Tuning a minibinder against a Parcubacteria family 2 glycosyl transferase

The chemical problem at this site is how to cover a broad, greasy helical surface with side chains that fit it, while accommodating the few charged and polar groups scattered through it. The target is a family 2 glycosyl transferase from the Parcubacteria group, possibly just one domain of it, and the binder is a helical protein of 91 residues. All structures and outcomes here are computed, so any change in binding is a prediction and not a measurement.

Target sequence: MRLSIVIPAYNEGVHIERIIRDIHKELQKVESDFEIVVVDNGSLDNTQGVLEMLSKEMPRVRARRVFPNRGYGGGILEGLSVARGEIVGWTDGDGQVRAEDLSAMYKKMRQENFAFFKARRMTRPDGVFRAIQSRIYNLIFHALFSTSVHDVNAKPKLFQRSFYEKTGLASTDLFIDAEVVIKALRGGIPIKEYPVVFQSRKEGKSKIGIGASLEFLKNLLYYRFIKR

Starting binder: MDLDEFDSMLSSLSPKSRRVFRMMMAMLANGDGSDYDDEDIDDADFEEAMARLRRMFRRAARKLDQAARRSKSAAERVMRDFFSDMQDFLR

Here is the predicted structure of the unmutated complex.
């Protein structure tokens, strides 16, 4: 098994089938030995049924389910725990990254033998507010970790299984995106970024309160000063 | 950071700059702050709030580094106190 792509899904029953079929189609063009590990993270709609149907139809699609929802990182961790590829990683199932960009990233990672390769958002469909937010986040992250990484939270993220096996990941929330980057930096692993034009989100918004901000800050400081 | 230092740092912001600072904290939490009107944020207030945020993190980092040199549990106590003060500010 050369590649395992983890896709967390939560209440994505309307769109997830097309997104998985697109990814499967594009990966087949560049790799014969891959899997897509899709994790139903405690969905309340028809997501589970759709994923079960796809896994029966497409042998390279593996469906996993956790219940209740274990958080964004919890879904990623479940997928990574069963991933078999020499290259592993995750992407979102929301259609913001084209399947062609994921397959091009994988192909380039193989050609260049990168240890860690992740997206960098070239444009943001959400305008000036997101630019301000990104500036704040970059200020904090750069102050704490002194990194050349421009877009810590962008997916897809791809890395060698050997890195994952040595490092491990533990965050069950959105912090897993920062955790994996922090651990790569601490391990001296070069991180390469691939420019991607992100598409508009197909549906939904994040509804995270002020308390979630404090939890992210707590985790950043913990990883900088206490854990490594 | 003790409570007096934190109160002094935040209370010296103008009311408008303090509101921008709360917006910045909410943006860190929310991933989508479309509820905020960009036309209400002038550059001077934004830069003052950013400078204060940077100073706050620099102070916290310094205290945490000193505590971590002593022990893991000392650093955990300093971090707990810092976030307790932050939660009081945001509530």
């Amino acid at each position: 098994m050369r590649l395992s792509i983890v896709i967390p899904a939560y209440n994505e029953g309307v769109h997830i089938e097309r997104i998985i079929r697109d990814i499967h189609k594009e990966l087949q063009k560049v790799e014969s030995d891959f899997e897509i590990v899709v994790v139903d993270n405690g969905s309340l709609d028809n997501t589970q049924g759709v994923l079960e149907m796809l896994s029966k139809e497409m042998p390279r699609v593996r469906a996993r389910r956790v219940f209740p929802n274990r958080g964004y990182g919890g879904g990623i961790l479940e997928g990574l725990s069963v991933a078999r590829g020499e290259i592993v990683g995750w992407t979102d199932g929301d259609g913001q990254v084209r399947a062609e960009d994921l397959s091009a990233m994988y192909k380039k990672m193989r050609q260049e033998n990168f240890a860690f390769f992740k997206a960098r958002r070239m444009t943001r469909p959400d305008g000036v507010f997101r630019a301000i937010q990104s500036r704040i986040y970059n200020l904090i992250f750069h102050a704490l970790f002194s990194t050349s990484v421009h877009d810590v939270n962008a997916k897809p993220k791809l890395f060698q299984r050997s890195f994952y096996e040595k490092t491990g990941l533990a965050s069950t929330d959105l912090f897993i995106d920062a955790e994996v980057v922090i651990k790569a930096l601490r391990g001296g692993i070069p991180i390469k970024e691939y420019p991607v034009v992100f598409q508009s989100r197909k549906e939904g918004k994040s509804k995270i309160g002020i308390g979630a901000s404090l939890e992210f800050l707590k985790n950043l400081l913990y990883y900088r000063f206490i854990k490594r | 950071m003790d409570l007096d230092e934190f109160d002094s740092m935040l209370s010296s912001l103008s009311p408008k700059s303090r509101r921008v600072f709360r917006m910045m904290m909410a943006m860190l939490a929310n991933g989508d702050g479309s509820d905020y009107d960009d036309e209400d944020i002038d550059d001077a207030d934004f830069e003052e709030a950013m400078a204060r945020l940077r100073r706050m993190f620099r102070r916290a980092a310094r205290k945490l580094d000193q505590a971590a040199r002593r022990s893991k549990s000392a650093a955990e106590r300093v971090m707990r106190d810092f976030f307790s003060d932050m939660q009081d500010f945001l509530r």

In the starting model, binder helix 2 lies against the target stretch from F129 to I140. Helix 3 runs from target I132 and R135 across to F225, and helix 4 covers the stretch from L214 to I226. Each variant is built on the best design so far, the current lead, and compared with it. All substitutions are in the binder.

1. The first variant combines L28I and D35E. L28, in helix 2, rests against target I136, Y137 and I140, while D35 is a loop residue with no lasting target contact. Incorporating the pair is predicted to boost affinity. I28 keeps I136 and I140, lets go of Y137 and forms a backbone-to-backbone hydrogen bond with target L214, while E35 stays off the target. The branched isoleucine may seat helix 2 more favorably, although the two substitutions are not tested apart. Both are carried forward in the new lead.

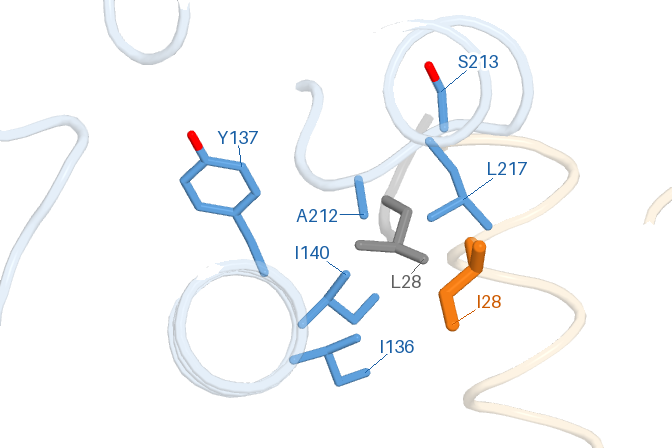
L28I, with the old side chain in gray, the new one in orange, and target residues including I136, Y137 and I140 in blue. Dashes in these pictures mark polar contacts in a single prediction; the discussion ignores those that don't recur across predictions.

2. Next come S11A in helix 1 and R54G in helix 3. S11 makes no steady contact, and R54 lies against target L139. In the computational screen, this variant is predicted to leave binding about unchanged. A11 is also away from the target, G54 only grazes L139, and binder L53 now leans on that leucine. The neighbor may be making up for the missing arginine side chain. The lead stays as it is.

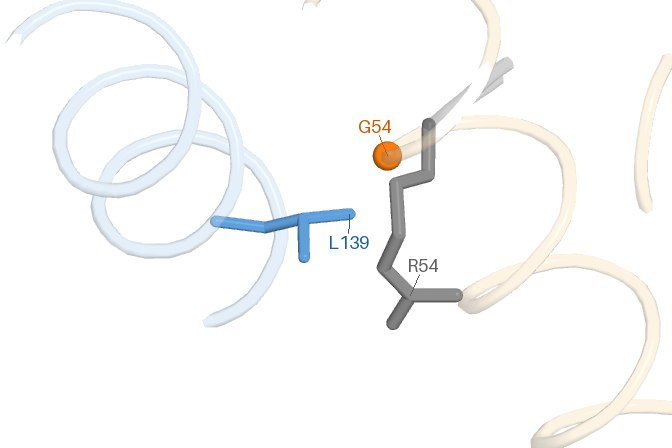
R54G beside target L139.

3. This variant carries D38N, R59S and F83I. Loop residue D38 brushes target F129, R59 in helix 3 has no regular partner, and F83 in helix 4 contacts target L214, L217, K218 and L221. Against the current lead, the predicted result is roughly equivalent. N38 and S59 behave like the residues they replace, and I83 keeps its contacts except for L221. An aromatic ring seems dispensable at 83, though opposing effects could be hidden in the trio. None is adopted here.

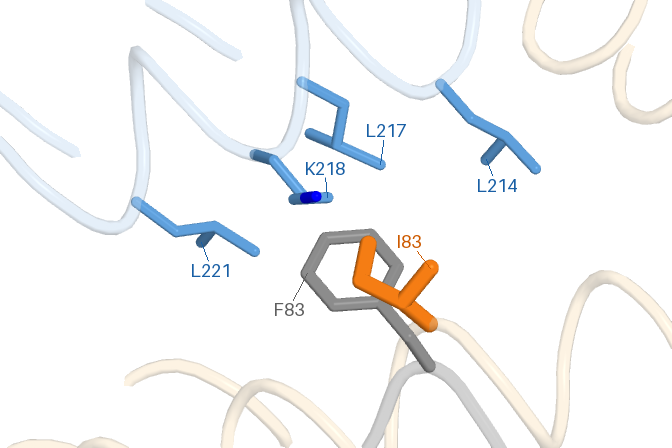
F83I with target L214, L217, K218 and L221.

4. N30E alters a helix 2 residue that has no steady hold on the target. When it is modeled, the complex is destabilized. E30 makes only a glancing contact with target I210. A negative charge near a hydrophobic side chain, with no salt bridge to repay it, could be the cost, but so faint a contact is weak evidence. N30 stays.

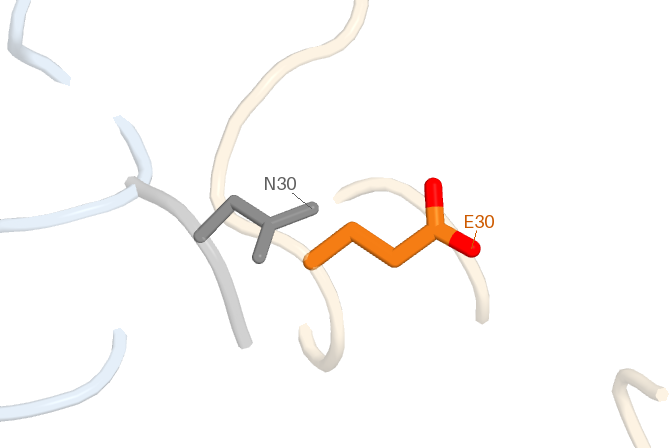
N30E, with no target residue close enough to be drawn.

5. Here M24I and M27Q in helix 2 are joined by M50Q in helix 3. M24 touches target I136, M27 covers F129, I132 and Q133, and M50 spans R135, I136 and L139. Incorporating all three is expected to reduce affinity sharply. The model no longer places the binder with confidence, so there are no new contacts to read. Glutamine is about as long as methionine, but its amide needs hydrogen-bond partners that this largely oily patch probably cannot supply. Isoleucine also has less reach than methionine. The blame cannot be divided, and the variant is dropped.

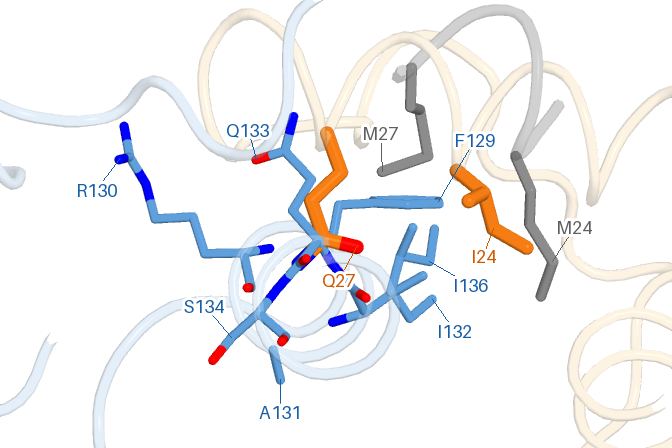
M27Q and M24I laid onto the earlier design's pose, near target F129, I132, Q133 and I136.

6. Y36I and D37V change loop residues that both lie on target F129, and F83Q changes the helix 4 residue facing L214, L217, K218 and L221. The screen predicts much weaker binding, and no reliable pose emerges. Glutamine puts a polar group among leucines, where isoleucine was tolerated in variant 3. Losing the tyrosine ring or reshaping the loop could matter just as much. The lead is unchanged.

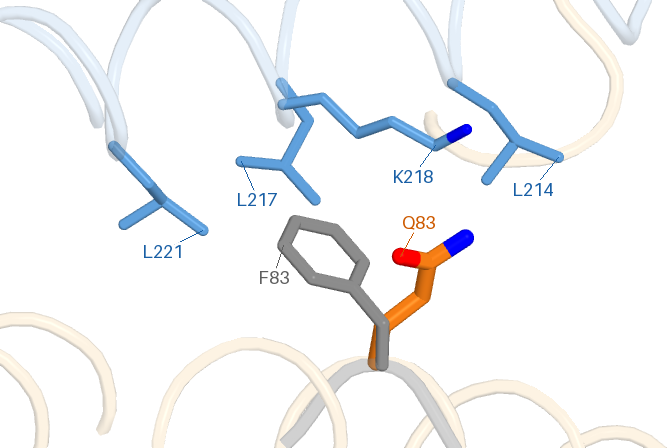
F83Q among target L214, L217, K218 and L221.

7. The next pair is A61T in helix 3 and K72E in helix 4. A61 lightly touches target L144 and F225, and K72 rests on I226. Compared with the current lead, predicted binding is far worse, and the binder's placement becomes uncertain. Threonine adds bulk and a hydroxyl beside hydrophobic residues and is less comfortable in a helix than alanine, while K72E reverses a charge. Either might be responsible, and neither is kept.

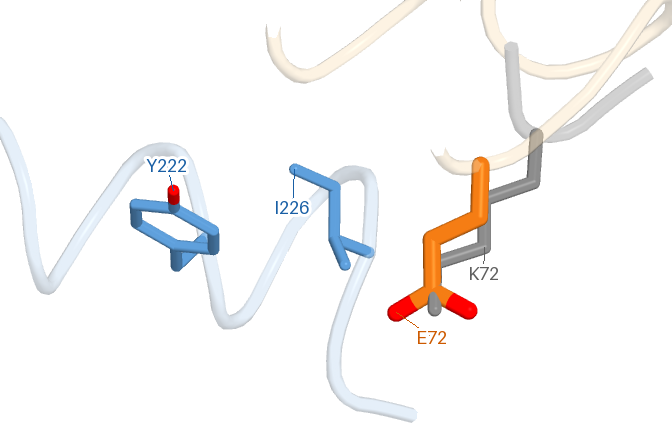
K72E near target Y222 and I226.

8. This variant has M27F, F46L and F83I. M27 meets target F129, I132 and Q133, F46 in helix 3 meets I132 and R135, and F83 sits on L214, L217, K218 and L221. With these modeled, the stability of the complex is essentially unaffected. F27 shifts to Q133 and I136, L46 retains only I132, I83 gives up L217, and binder L53 picks up L139. All three replacements are hydrophobic, which may be why the contacts can rearrange at no net cost. The current lead stands.

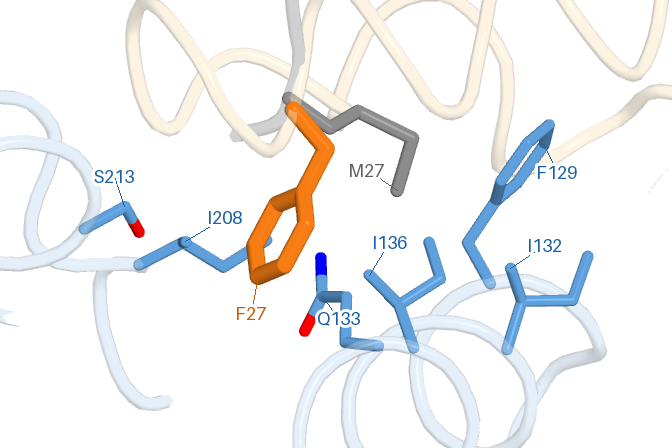
M27F with target residues including F129, I132, Q133 and I136.

9. G31Q is paired with R54L. G31, in the loop after helix 2, skims target Q133 and S213, and R54 lies on L139. Incorporating them is predicted to cut affinity heavily, and no trustworthy arrangement of the complex is found. Since position 54 tolerated glycine in variant 2, I suspect G31Q: the loop may need glycine's flexibility or lack room for a side chain. Leucine at 54 could still be harmful in its own way. Both are discarded.

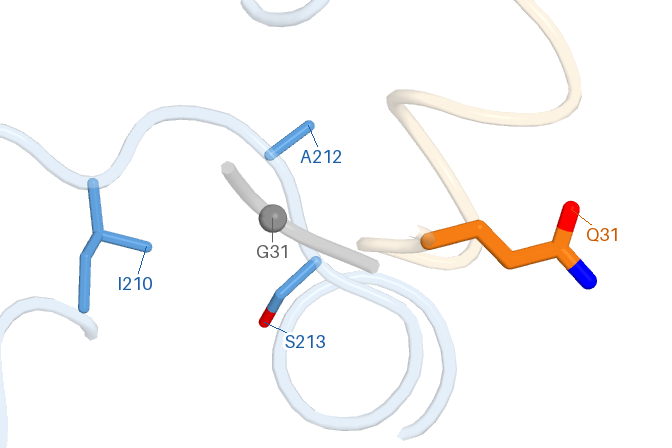
G31Q laid onto the earlier design's pose, near target I210, A212 and S213.

10. Now A29L, D38N and V78G are made together. A29 in helix 2 grazes target S213 and L214, D38 brushes F129, and V78 in helix 4 has no stable target contact. The screen predicts much stronger binding. L29 only just reaches L214, and neither N38 nor G78 holds the target, so the contacts do not explain the gain. A shift in how the binder's own helices settle is possible, but that is a guess. All three pass into the new lead.

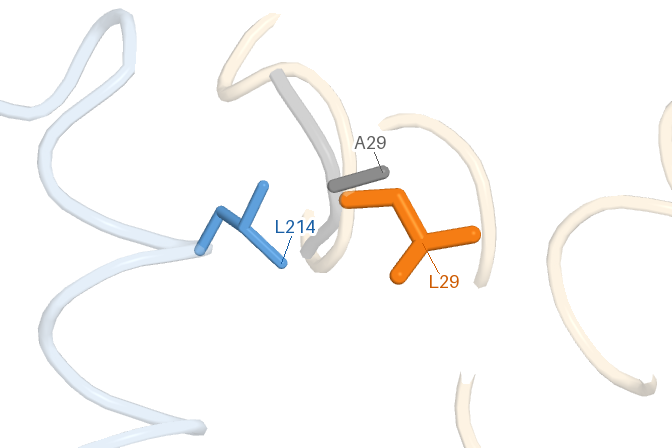
A29L next to target L214.

11. N30S, R54I and A75T follow. In this lead, N30 is in faint contact with target I210, R54 lies on L139, and A75 in helix 4 just meets F225 and I226. Relative to the lead, the prediction is far worse. S30 loses its contact, I54 still touches L139, and T75 presses on I226. Elsewhere, binder M50 loses R135 and M79 loses I226. Two beta-branched residues placed in helices may disturb the surrounding packing, though no single cause is isolated. The variant is set aside.

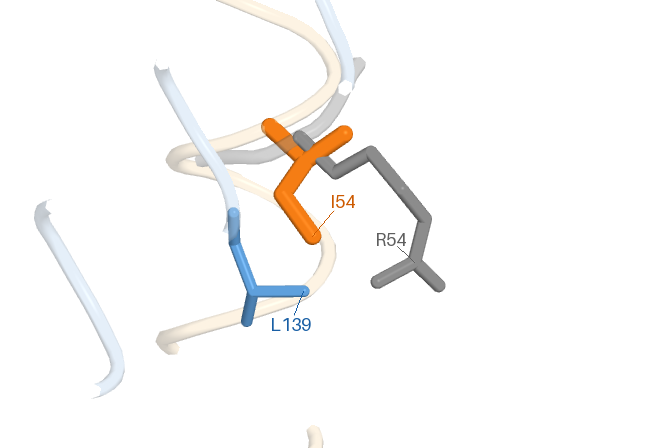
R54I against target L139.

12. E76R reverses the charge of a helix 4 residue that leans on target I226. When it is modeled, the complex is about as stable as before. R76 also leans on I226, while binder K72 loses its contact there. The interaction probably uses the hydrocarbon stem that glutamate and arginine share, leaving the charge fairly unimportant. E76 is retained.

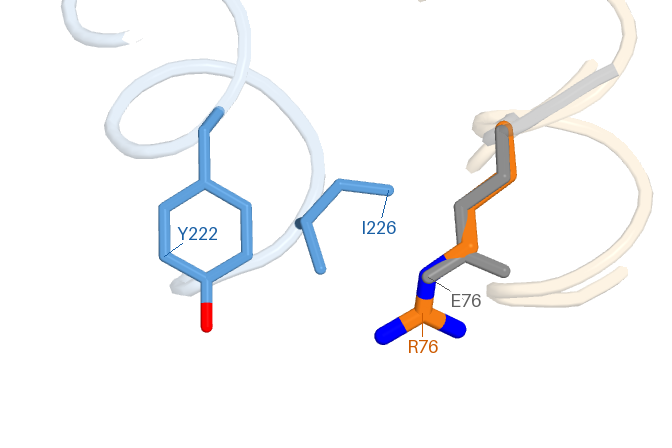
E76R near target Y222 and I226.

13. F83I is now tried alone, replacing the ring that contacts target L214, L217, K218 and L221. Incorporating it is predicted to raise affinity. I83 touches only K218 and L221, so the gain comes despite a smaller footprint. A compact aliphatic side chain may let helix 4 sit more comfortably. In variants 3 and 8, companion substitutions or the earlier background may have masked the benefit. F83I joins the lead.

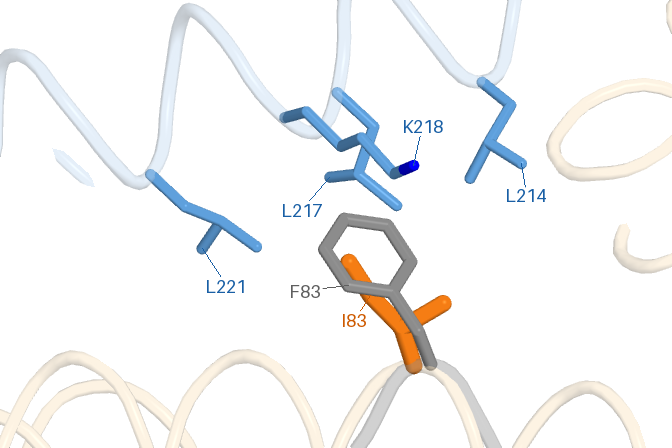
F83I facing target L214, L217, K218 and L221.

14. This variant combines F57L and E76L. F57 in helix 3 bridges target I140 and L217, and E76 rests on I226. The screen predicts a large loss of binding, with no dependable pose. Leucine may be too short to link the two target helices as phenylalanine does. Position 76 accepted arginine, which points toward F57L, but that does not show it accepts leucine. Neither is carried forward.

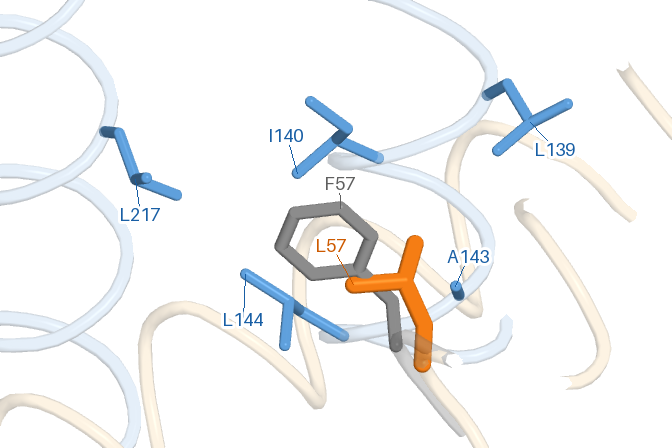
F57L laid onto the earlier design's pose, with target residues including I140, L144 and L217.

15. R54K and A75K introduce two lysines. R54 contacts target L139, and A75 lightly touches F225 and I226. Set against the current lead, the variant is predicted to bind far less well. K54 keeps L139, while K75 lies on F225 and hydrogen bonds to its backbone. Binder M79 gains contact with F225 and D65 loses it. The long side chain at 75 may disrupt the arrangement around F225 by more than a hydrogen bond can repay, although R54K may contribute too. The lead is kept.

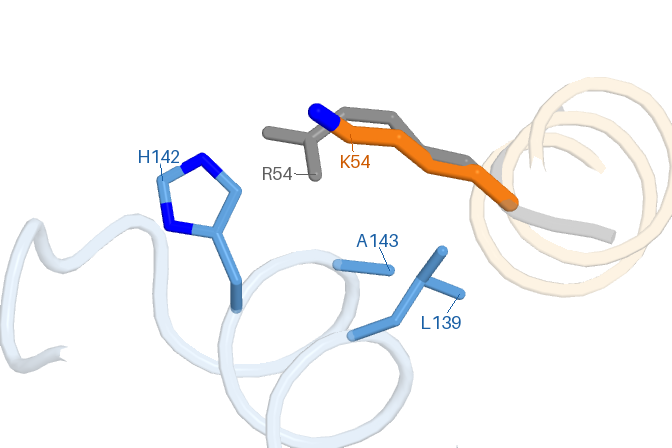
R54K with target L139, H142 and A143.

16. L29F, L53F and I83Y each put in an aromatic ring. L29 grazes target L214, L53 in helix 3 lies on L139, and I83 meets K218 and L221. When they are modeled, the complex is strongly destabilized. F29 reaches L217, F53 spreads over I136, L139 and I140, Y83 keeps the same partners, and binder F57 gains L144. However, I28 loses I140, R58 loses A143 and M86 loses L217. The added bulk seems to displace established contacts, and the variant is rejected.

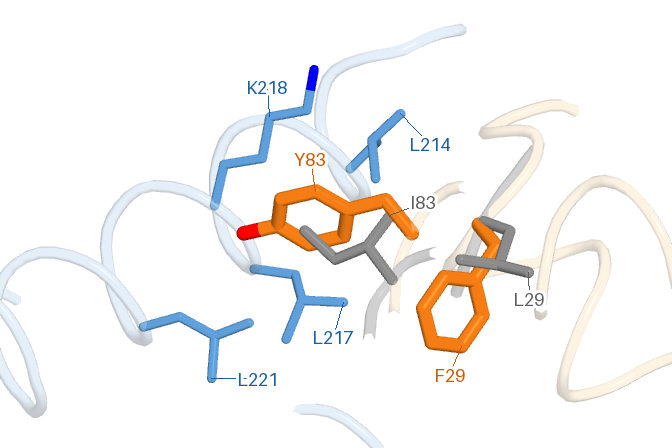
I83Y and L29F with target L214, L217, K218 and L221.

The best design overall is variant 13, which carries L28I, A29L, D35E, D38N, V78G and F83I. It has a confidently modeled interface and is predicted to bind far better than the starting design.

Final binder: MDLDEFDSMLSSLSPKSRRVFRMMMAMILNGDGSEYDNEDIDDADFEEAMARLRRMFRRAARKLDQAARRSKSAAERGMRDFISDMQDFLR

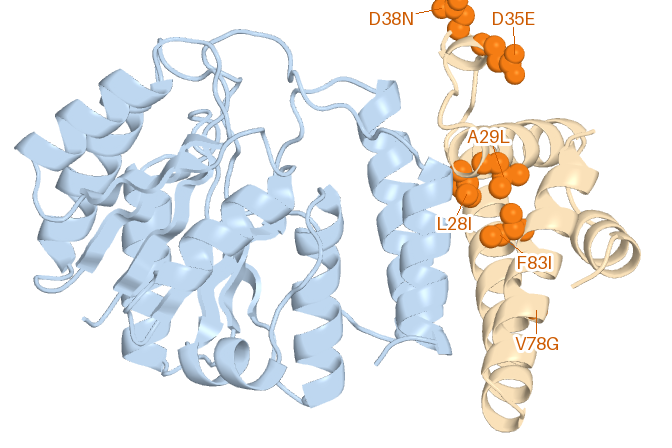
The whole final complex, with the target in pale blue, the binder in pale orange and the side chains that differ from the start as orange spheres.

For this target, the predictions favor continuous hydrophobic cover from side chains of the right size. Binder M24, M27, I28, F46, M50 and L53 cover the target stretch from F129 to I140, and F57 links I140 to L217. L64, M79, I83 and M86 take the stretch from L217 to I226. Position 83 has the clearest evidence, with isoleucine preferred to phenylalanine in the later lead, while 27 and 46 appear to accept other hydrophobic residues. Charge has a place where it finds a partner, as in the modeled salt bridges from binder E47 to target R135 and from D65 to R224.

The predictions argue against glutamate at binder position 30. More tentatively, because these substitutions came in groups, they discourage polar residues at 27, 50 and 83, a smaller residue at 57, larger ones at 31, 61 and 75, and several new aromatic rings at once. Extra contact alone does not bring better predicted binding here, so judge a larger side chain by what it displaces as well as by what it reaches.